# Reshaping a minibinder against a PIN-family toxin

A phenylalanine on one of the target's helices marks this binding site, and the starting binder surrounds it with hydrophobic side chains. The target is a putative bacterial toxin-antitoxin system toxin component of the PIN family, and the binder is a 68-residue helical minibinder. All structures and outcomes here are computed, not measured.

Target sequence: MKIILDTNVILSAFLTHGLSSRVLDISIDKHELYISQWILDKLFNALTNKLTITLEDLLRVKNFTKNVFIQVKPEGEKPNICRDADDNHILWLATYIEADLIISGDKDLLDLIKYKNILIISPRDFMERYKE

Starting binder sequence: QEPPPLPASLAELLEEAYRHPALRRNLQAFFRSGDSGKEGFRAFRRAKREAVREAGFEEIFREYFRRQ

Modelled complex:
């Protein structure tokens, strides 16, 4: 499956012990992970500004993301259906790559349930449906 | 009986986790290993489970994500 993780799911997978960490593990093993520069920039900004990681460790995170995610630059008209610009950028990437899943804990995205043919589910829902 | 209150936001939870020496060392060790494949991430997750237990963060994470 083609899967997009929102920034907070990626951060939680690294920093906490929970379902997001398990979701990332399964996705690395069995699925195709896609990311845009927008999501990468949000991830790197959180790591540097809130967690103050070193530049050396940031370079290692950049190498990890290059090895794990297929980086894509969306083209065409960006959706403008969500109040949060970050959510619209996630939908833009998802539409452009014809994603199967968006995995997020954000209620505004989850309340859509589905965008076009793209399912929007929580890490818990992913584990219930796709843990195998 | 004096557990700290649950963080109000995910950002606060992540900041508390990163401040703990055991959790910070676990994350830094993963990034510095250079093993970014599926086996490397699995080893990181196993080590993180132990670091979370040693740091006493199991209940805080469980309760925070239960509210999600």
């Amino acid at each position: 499956m083609k899967i997009i993780l929102d920034t907070n799911v990626i951060l939680s997978a690294f920093l906490t012990h929970g379902l997001s960490s398990r979701v990332l593990d399964i996705s690395i093993d069995k699925h195709e992970l896609y990311i845009s520069q927008w999501i990468l920039d949000k991830l790197f900004n959180a790591l540097t500004n809130k967690l103050t990681i070193t530049l050396e460790d940031l370079l290692r995170v950049k190498n990890f993301t290059k090895n794990v995610f297929i980086q894509v630059k969306p083209e065409g008209e960006k959706p403008n259906i969500c109040r949060d610009a970050d959510d619209n950028h996630i939908l833009w990437l998802a539409t452009y790559i014809e994603a199967d899943l968006i995995i997020s804990g954000d209620k505004d995205l989850l309340d859509l349930i589905k965008y076009k043919n793209i399912l929007i589910i929580s890490p818990r829902d992913f584990m219930e449906r796709y843990k195998e | 009986q004096e557990p700290p209150p649950l963080p109000a936001s995910l950002a606060e939870l992540l900041e508390e986790a990163y401040r703990h020496p055991a959790l910070r060392r676990n994350l830094q060790a993963f990034f510095r290993s250079g093993d970014s494949g599926k086996e490397g991430f699995r080893a990181f997750r196993r080590a993180k489970r132990e670091a979370v237990r040693e740091a006493g963060f199991e209940e805080i994470f469980r309760e925070y994500f239960r509210r999600q």

Each candidate makes one substitution in the best design so far, initially the starting binder.

## Candidate 1: R49->W

Following R49->W, the complex shows greatly impaired predicted binding. R49, in binder helix 3, rests against the target's loop residue H17, whereas the variant cannot be placed reliably. A rigid indole may not fit where a flexible arginine does. R49 stays.

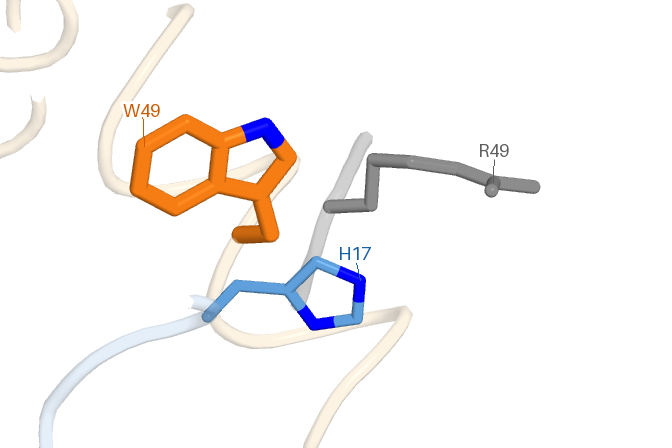
R49->W beside target H17, with the old side chain in gray, the new one in orange and the target in blue. Each close-up shows one of several predicted models, with close polar atoms joined by dashes; only those that persist from model to model count as bonds in the text.

## Candidate 2: F61->W

Grafting F61->W onto the best design so far sharply loosens its predicted grip. F61, in binder helix 4, lies against target T16 and H17. Tryptophan yields no dependable binding geometry, perhaps because its larger ring crowds this loop. F61 is kept.

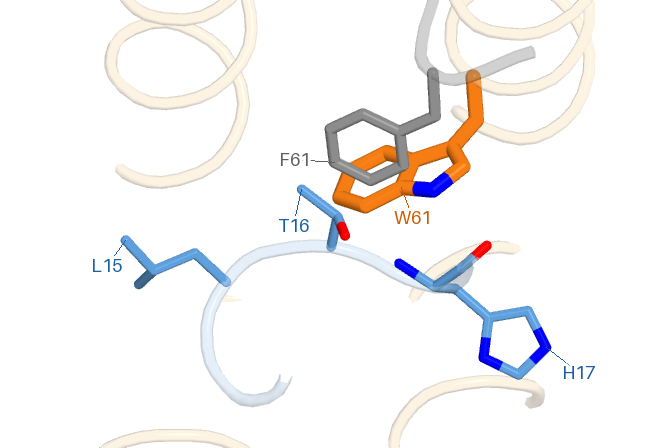
F61->W with target L15, T16 and H17.

## Candidate 3: R42->N

With R42->N in place, the binder is predicted to underperform the best design so far. From binder helix 3, R42 forms salt bridges with target D25 and D29. The variant's placement is uncertain, but short, neutral asparagine cannot supply that charge pairing, which may explain the decline. R42 remains.

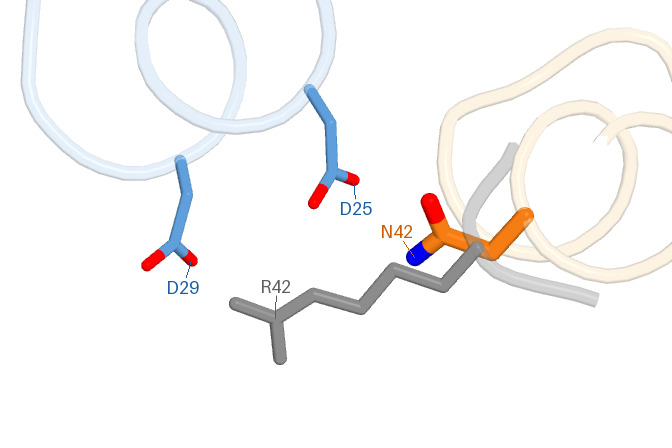
R42->N near target D25 and D29.

## Candidate 4: L13->A

L13->A pushes predicted binding steeply downward. L13, in binder helix 1, only grazes target T16, and the variant has no trustworthy pose, so the contacts do not explain the loss. Leucine may instead support the binder's own fold, and it is retained.

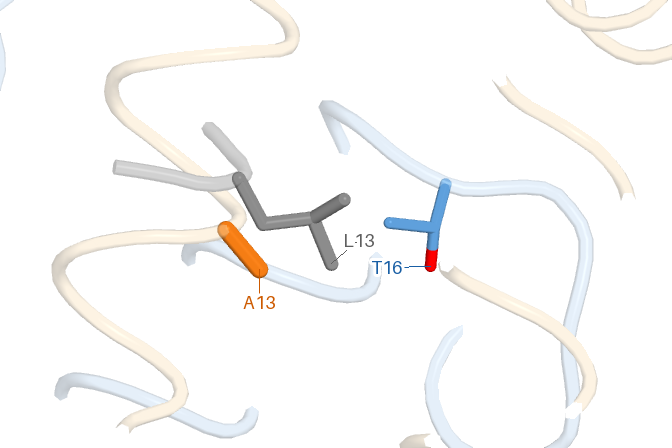
L13->A next to target T16.

## Candidate 5: F41->L

Following F41->L, modelled binding is much weaker. F41, in binder helix 3, nestles among target F14, L24, D25, I28 and F64. The variant cannot be positioned with confidence, and leucine may be too small to fill this largely hydrophobic patch. F41 stays.

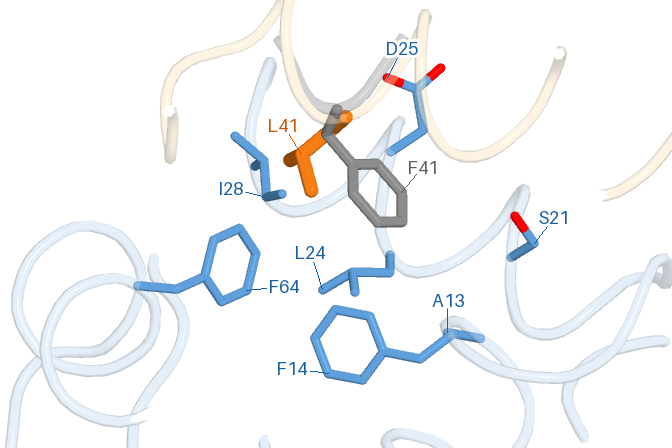
F41->L, laid onto the earlier design's pose, among target residues including F14, L24, I28 and F64.

## Candidate 6: Y18->R

Introducing Y18->R greatly loosens the binder's predicted hold. Y18, in binder helix 1, covers target L15, L51 and I53. Arginine offers these nonpolar side chains a charge in place of a ring, a plausible reason why no convincing complex emerges. Y18 is kept.

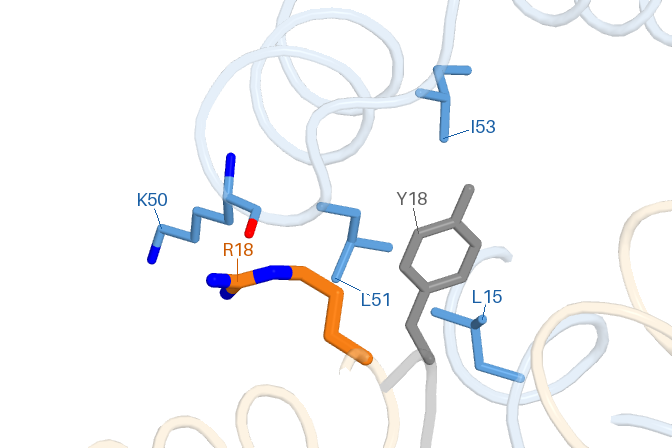
Y18->R, overlaid on the earlier design's pose, with target L15, K50, L51 and I53.

## Candidate 7: E15->M

With E15->M in place, the binder roughly matches the best design so far in predicted binding. E15, in binder helix 1, only brushes target K50 and L51. Methionine settles against L51, but this hydrophobic contact seems to add little, and the substitution is not carried forward.

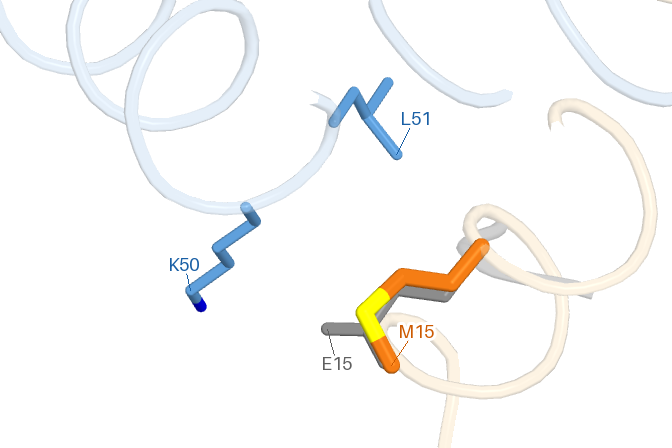
E15->M beside target K50 and L51.

## Candidate 8: F31->Q

F31->Q drives computed binding far downward. F31, in binder helix 2, presses against target F14, R60 and V61. With glutamine, the binding mode is unresolved. Its polar amide is probably a poor partner for the nonpolar surfaces of these residues, and the candidate is set aside.

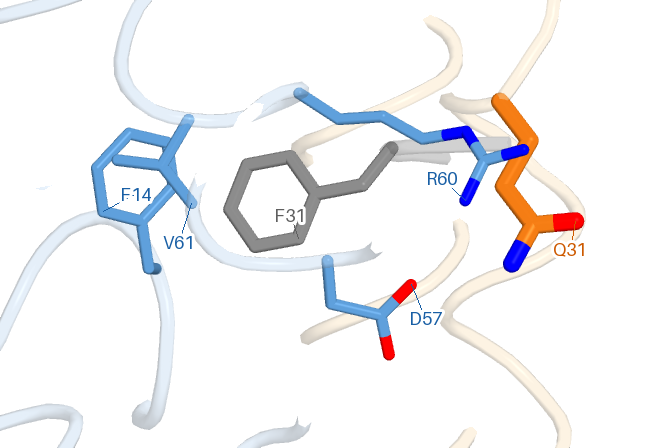
F31->Q, laid onto the earlier design's pose, with target F14, D57, R60 and V61.

## Candidate 9: L13->H

Following L13->H, predicted binding is severely impaired, and no reliable pose remains. The binder leucine's faint contact with target T16 again explains little. Since both small alanine and bulkier, polar histidine fare badly, helix 1 may need leucine's hydrophobic bulk. L13 stays.

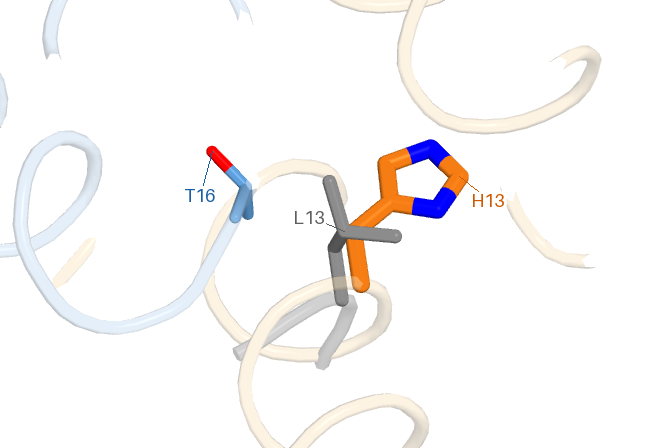
L13->H next to target T16.

## Candidate 10: F61->A

Grafting F61->A onto the best design so far loosens its modelled grip. Alanine removes the binder ring that meets target T16 and H17, leaving the pose in doubt. Together with the larger loss for tryptophan, this suggests that phenylalanine's size suits the loop. F61 remains.

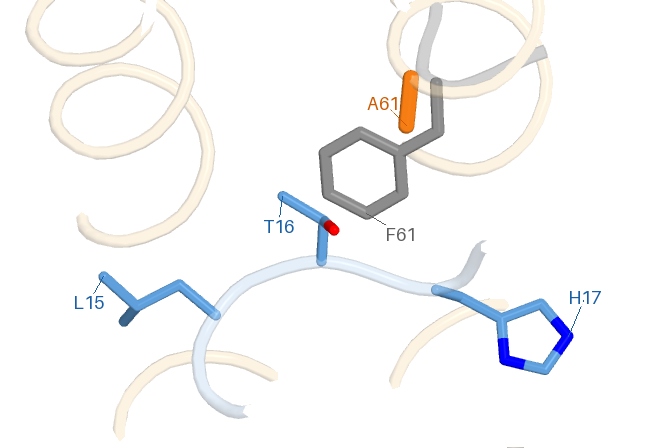
F61->A, overlaid on the earlier design's pose, with target L15, T16 and H17.

## Candidate 11: R42->E

With R42->E in place, the binder is expected to fall far short of the best design so far. No credible pose is found, but glutamate would face target D25 and D29 with a like charge. Repulsion in place of salt bridges could explain why it fares worse than neutral asparagine. R42 is kept.

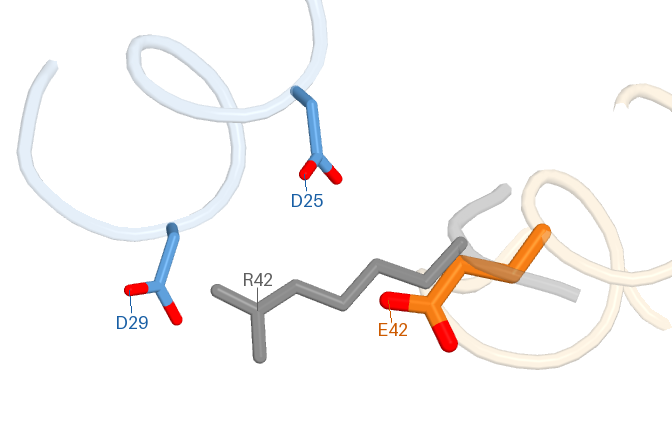
R42->E near target D25 and D29.

## Candidate 12: F31->L

F31->L pushes predicted binding upward. Leucine keeps the contacts with target R60 and V61 but gives up F14. Binder F30 and F41 also lose contact with target F14, and binder L27 with target L15.

These losses do not explain the gain. Unlike glutamine, leucine preserves hydrophobic character, and it may fit more easily than phenylalanine. This candidate becomes the best design so far.

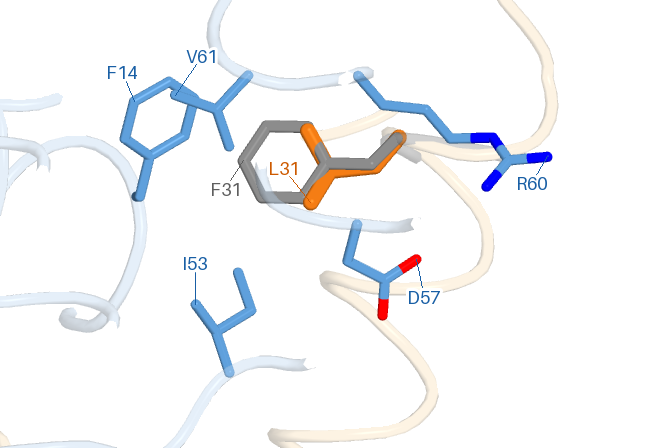
F31->L with target F14, I53, D57, R60 and V61.

## Candidate 13: F41->G

Following F41->G, the complex shows far poorer predicted binding and no well-defined arrangement. Glycine removes the binder side chain that meets target L24, D25, I28 and F64, probably leaving a cavity, and its flexibility may also destabilize helix 3. F41 stays.

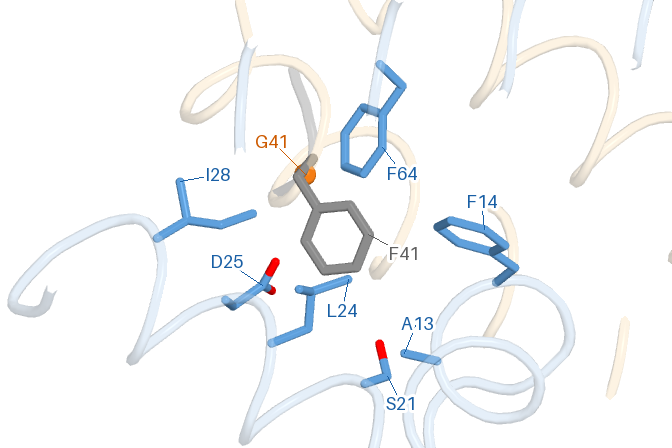
F41->G among target residues including L24, D25, I28 and F64.

## Candidate 14: F65->D

Grafting F65->D onto the best design so far improves its predicted grip. F65, in binder helix 4, leans on target T16. Aspartate instead sits against target G18 and L19 and hydrogen-bonds to the L19 backbone, while its own backbone keeps the bond to target R124.

L19 begins a helix, where exposed backbone NH groups suit a carboxylate, so helix capping may contribute. Elsewhere, binder F30 regains target F14, binder K48 meets target H17, and binder Y64 hydrogen-bonds to target S12. D65 is carried forward with L31.

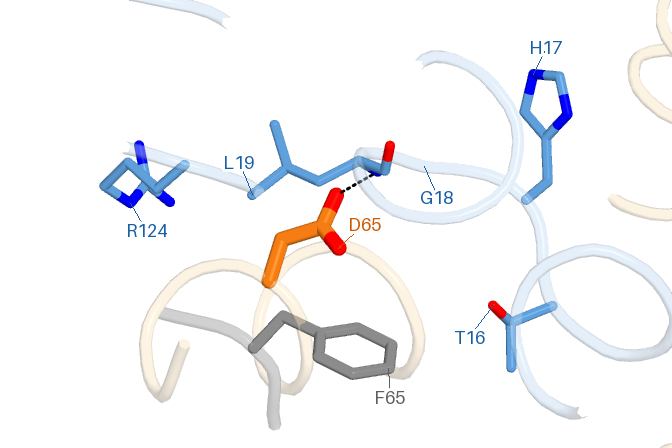
F65->D with target T16, H17, G18, L19 and R124.

## Candidate 15: F41->I

With F41->I in place, the binder is predicted to trail the best design so far by a wide margin. Isoleucine still touches target D25, I28 and F64 but misses L24, and binder Y64 loses its bond to target S12. Leucine, glycine and isoleucine together suggest that this patch needs the reach and flat face of a ring. F41 is retained.

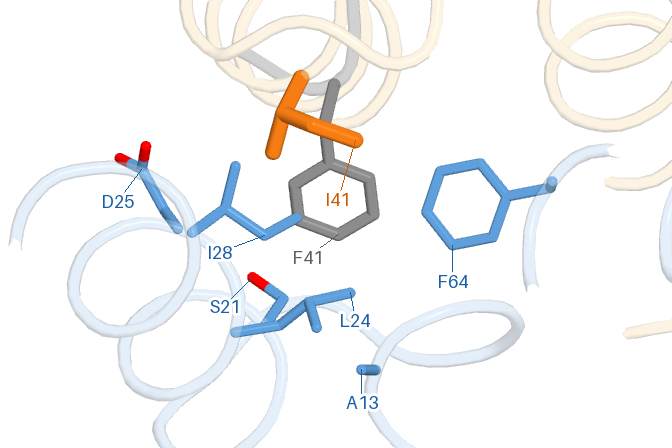
F41->I with target A13, S21, L24, D25, I28 and F64.

## Candidate 16: K48->T

K48->T sends modelled binding sharply downward. K48, in binder helix 3, hydrogen-bonds to the backbone of target A13, F14 and T16 and lies along T16 and H17. Threonine keeps only the H17 contact, presumably being too short to reach the carbonyls. Binder Y18 also loses target I53, and binder V52 loses target H17. K48 stays.

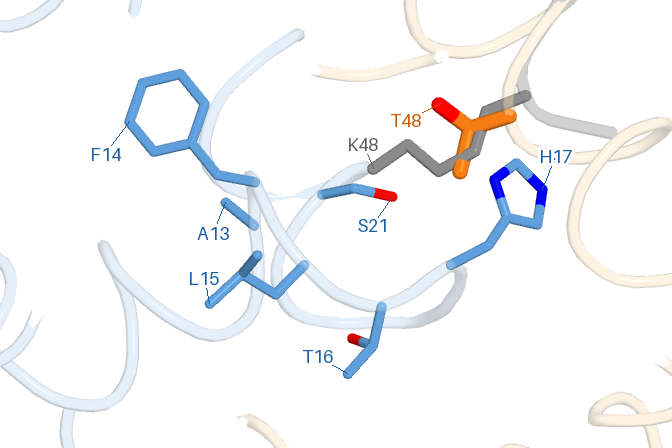
K48->T with target A13 through H17 and S21.

## Candidate 17: S36->L

Following S36->L, the complex shows improved predicted binding. S36, in a binder loop, touches target F64 and hydrogen-bonds to N67. Leucine holds N67 through its backbone and spans both F64 and R60, plausibly burying more nonpolar surface.

Binder K38, R42 and Y64 gain packing against target I28, D29 and T16, respectively. Meanwhile, binder Q28 loses a hydrogen bond to target D57, and binder F30 parts from target F14. L36 is carried forward.

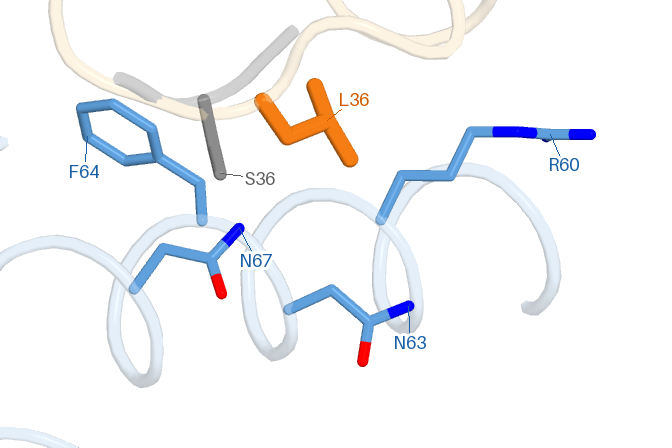
S36->L with target R60, N63, F64 and N67.

## The resulting design

The best design overall combines F31->L, F65->D and S36->L. Its predicted binding is far better than that of the starting binder, and its interface is modelled with confidence.

Final binder sequence: QEPPPLPASLAELLEEAYRHPALRRNLQAFLRSGDLGKEGFRAFRRAKREAVREAGFEEIFREYDRRQ

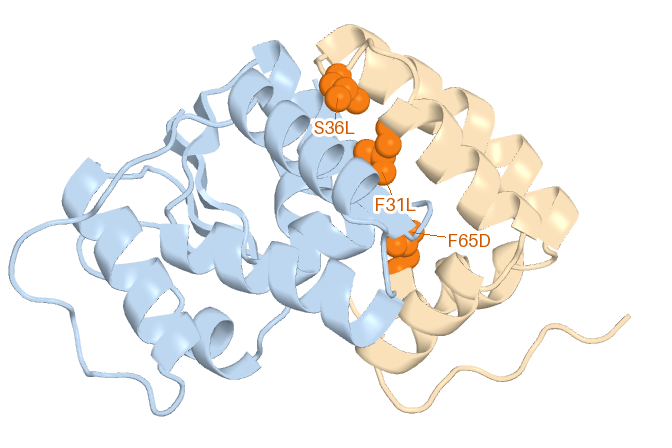
The final complex, with the target in pale blue, the binder in pale orange and side chains that differ from the start as orange spheres.

## What this target wants from a binder

The predictions favor hydrophobic side chains matched in size to each patch. On the binder, that means phenylalanine at 41 against target L24, I28 and F64, tyrosine at 18 against target L15 and L51, and phenylalanine at 61 against target T16 and H17. Leucines at binder positions 31 and 36 suit the target helix bearing R60, V61 and F64.

The favored polar residues complement the target's charges and exposed backbone. Binder R42 pairs with target D25 and D29, binder K48 reaches the carbonyls around target F14, and binder D65 meets the backbone of target L19. The binder's R49 and L13 are also worth keeping, although the role of L13 is unclear.

The predictions argue against shrinking binder residues 41 or 48, resizing 61, removing or reversing the charge at 42, and introducing arginine at 18, glutamine at 31 or tryptophan at 49. Fit appears to matter more than bulk, since two of the three retained substitutions replace a phenylalanine with something smaller.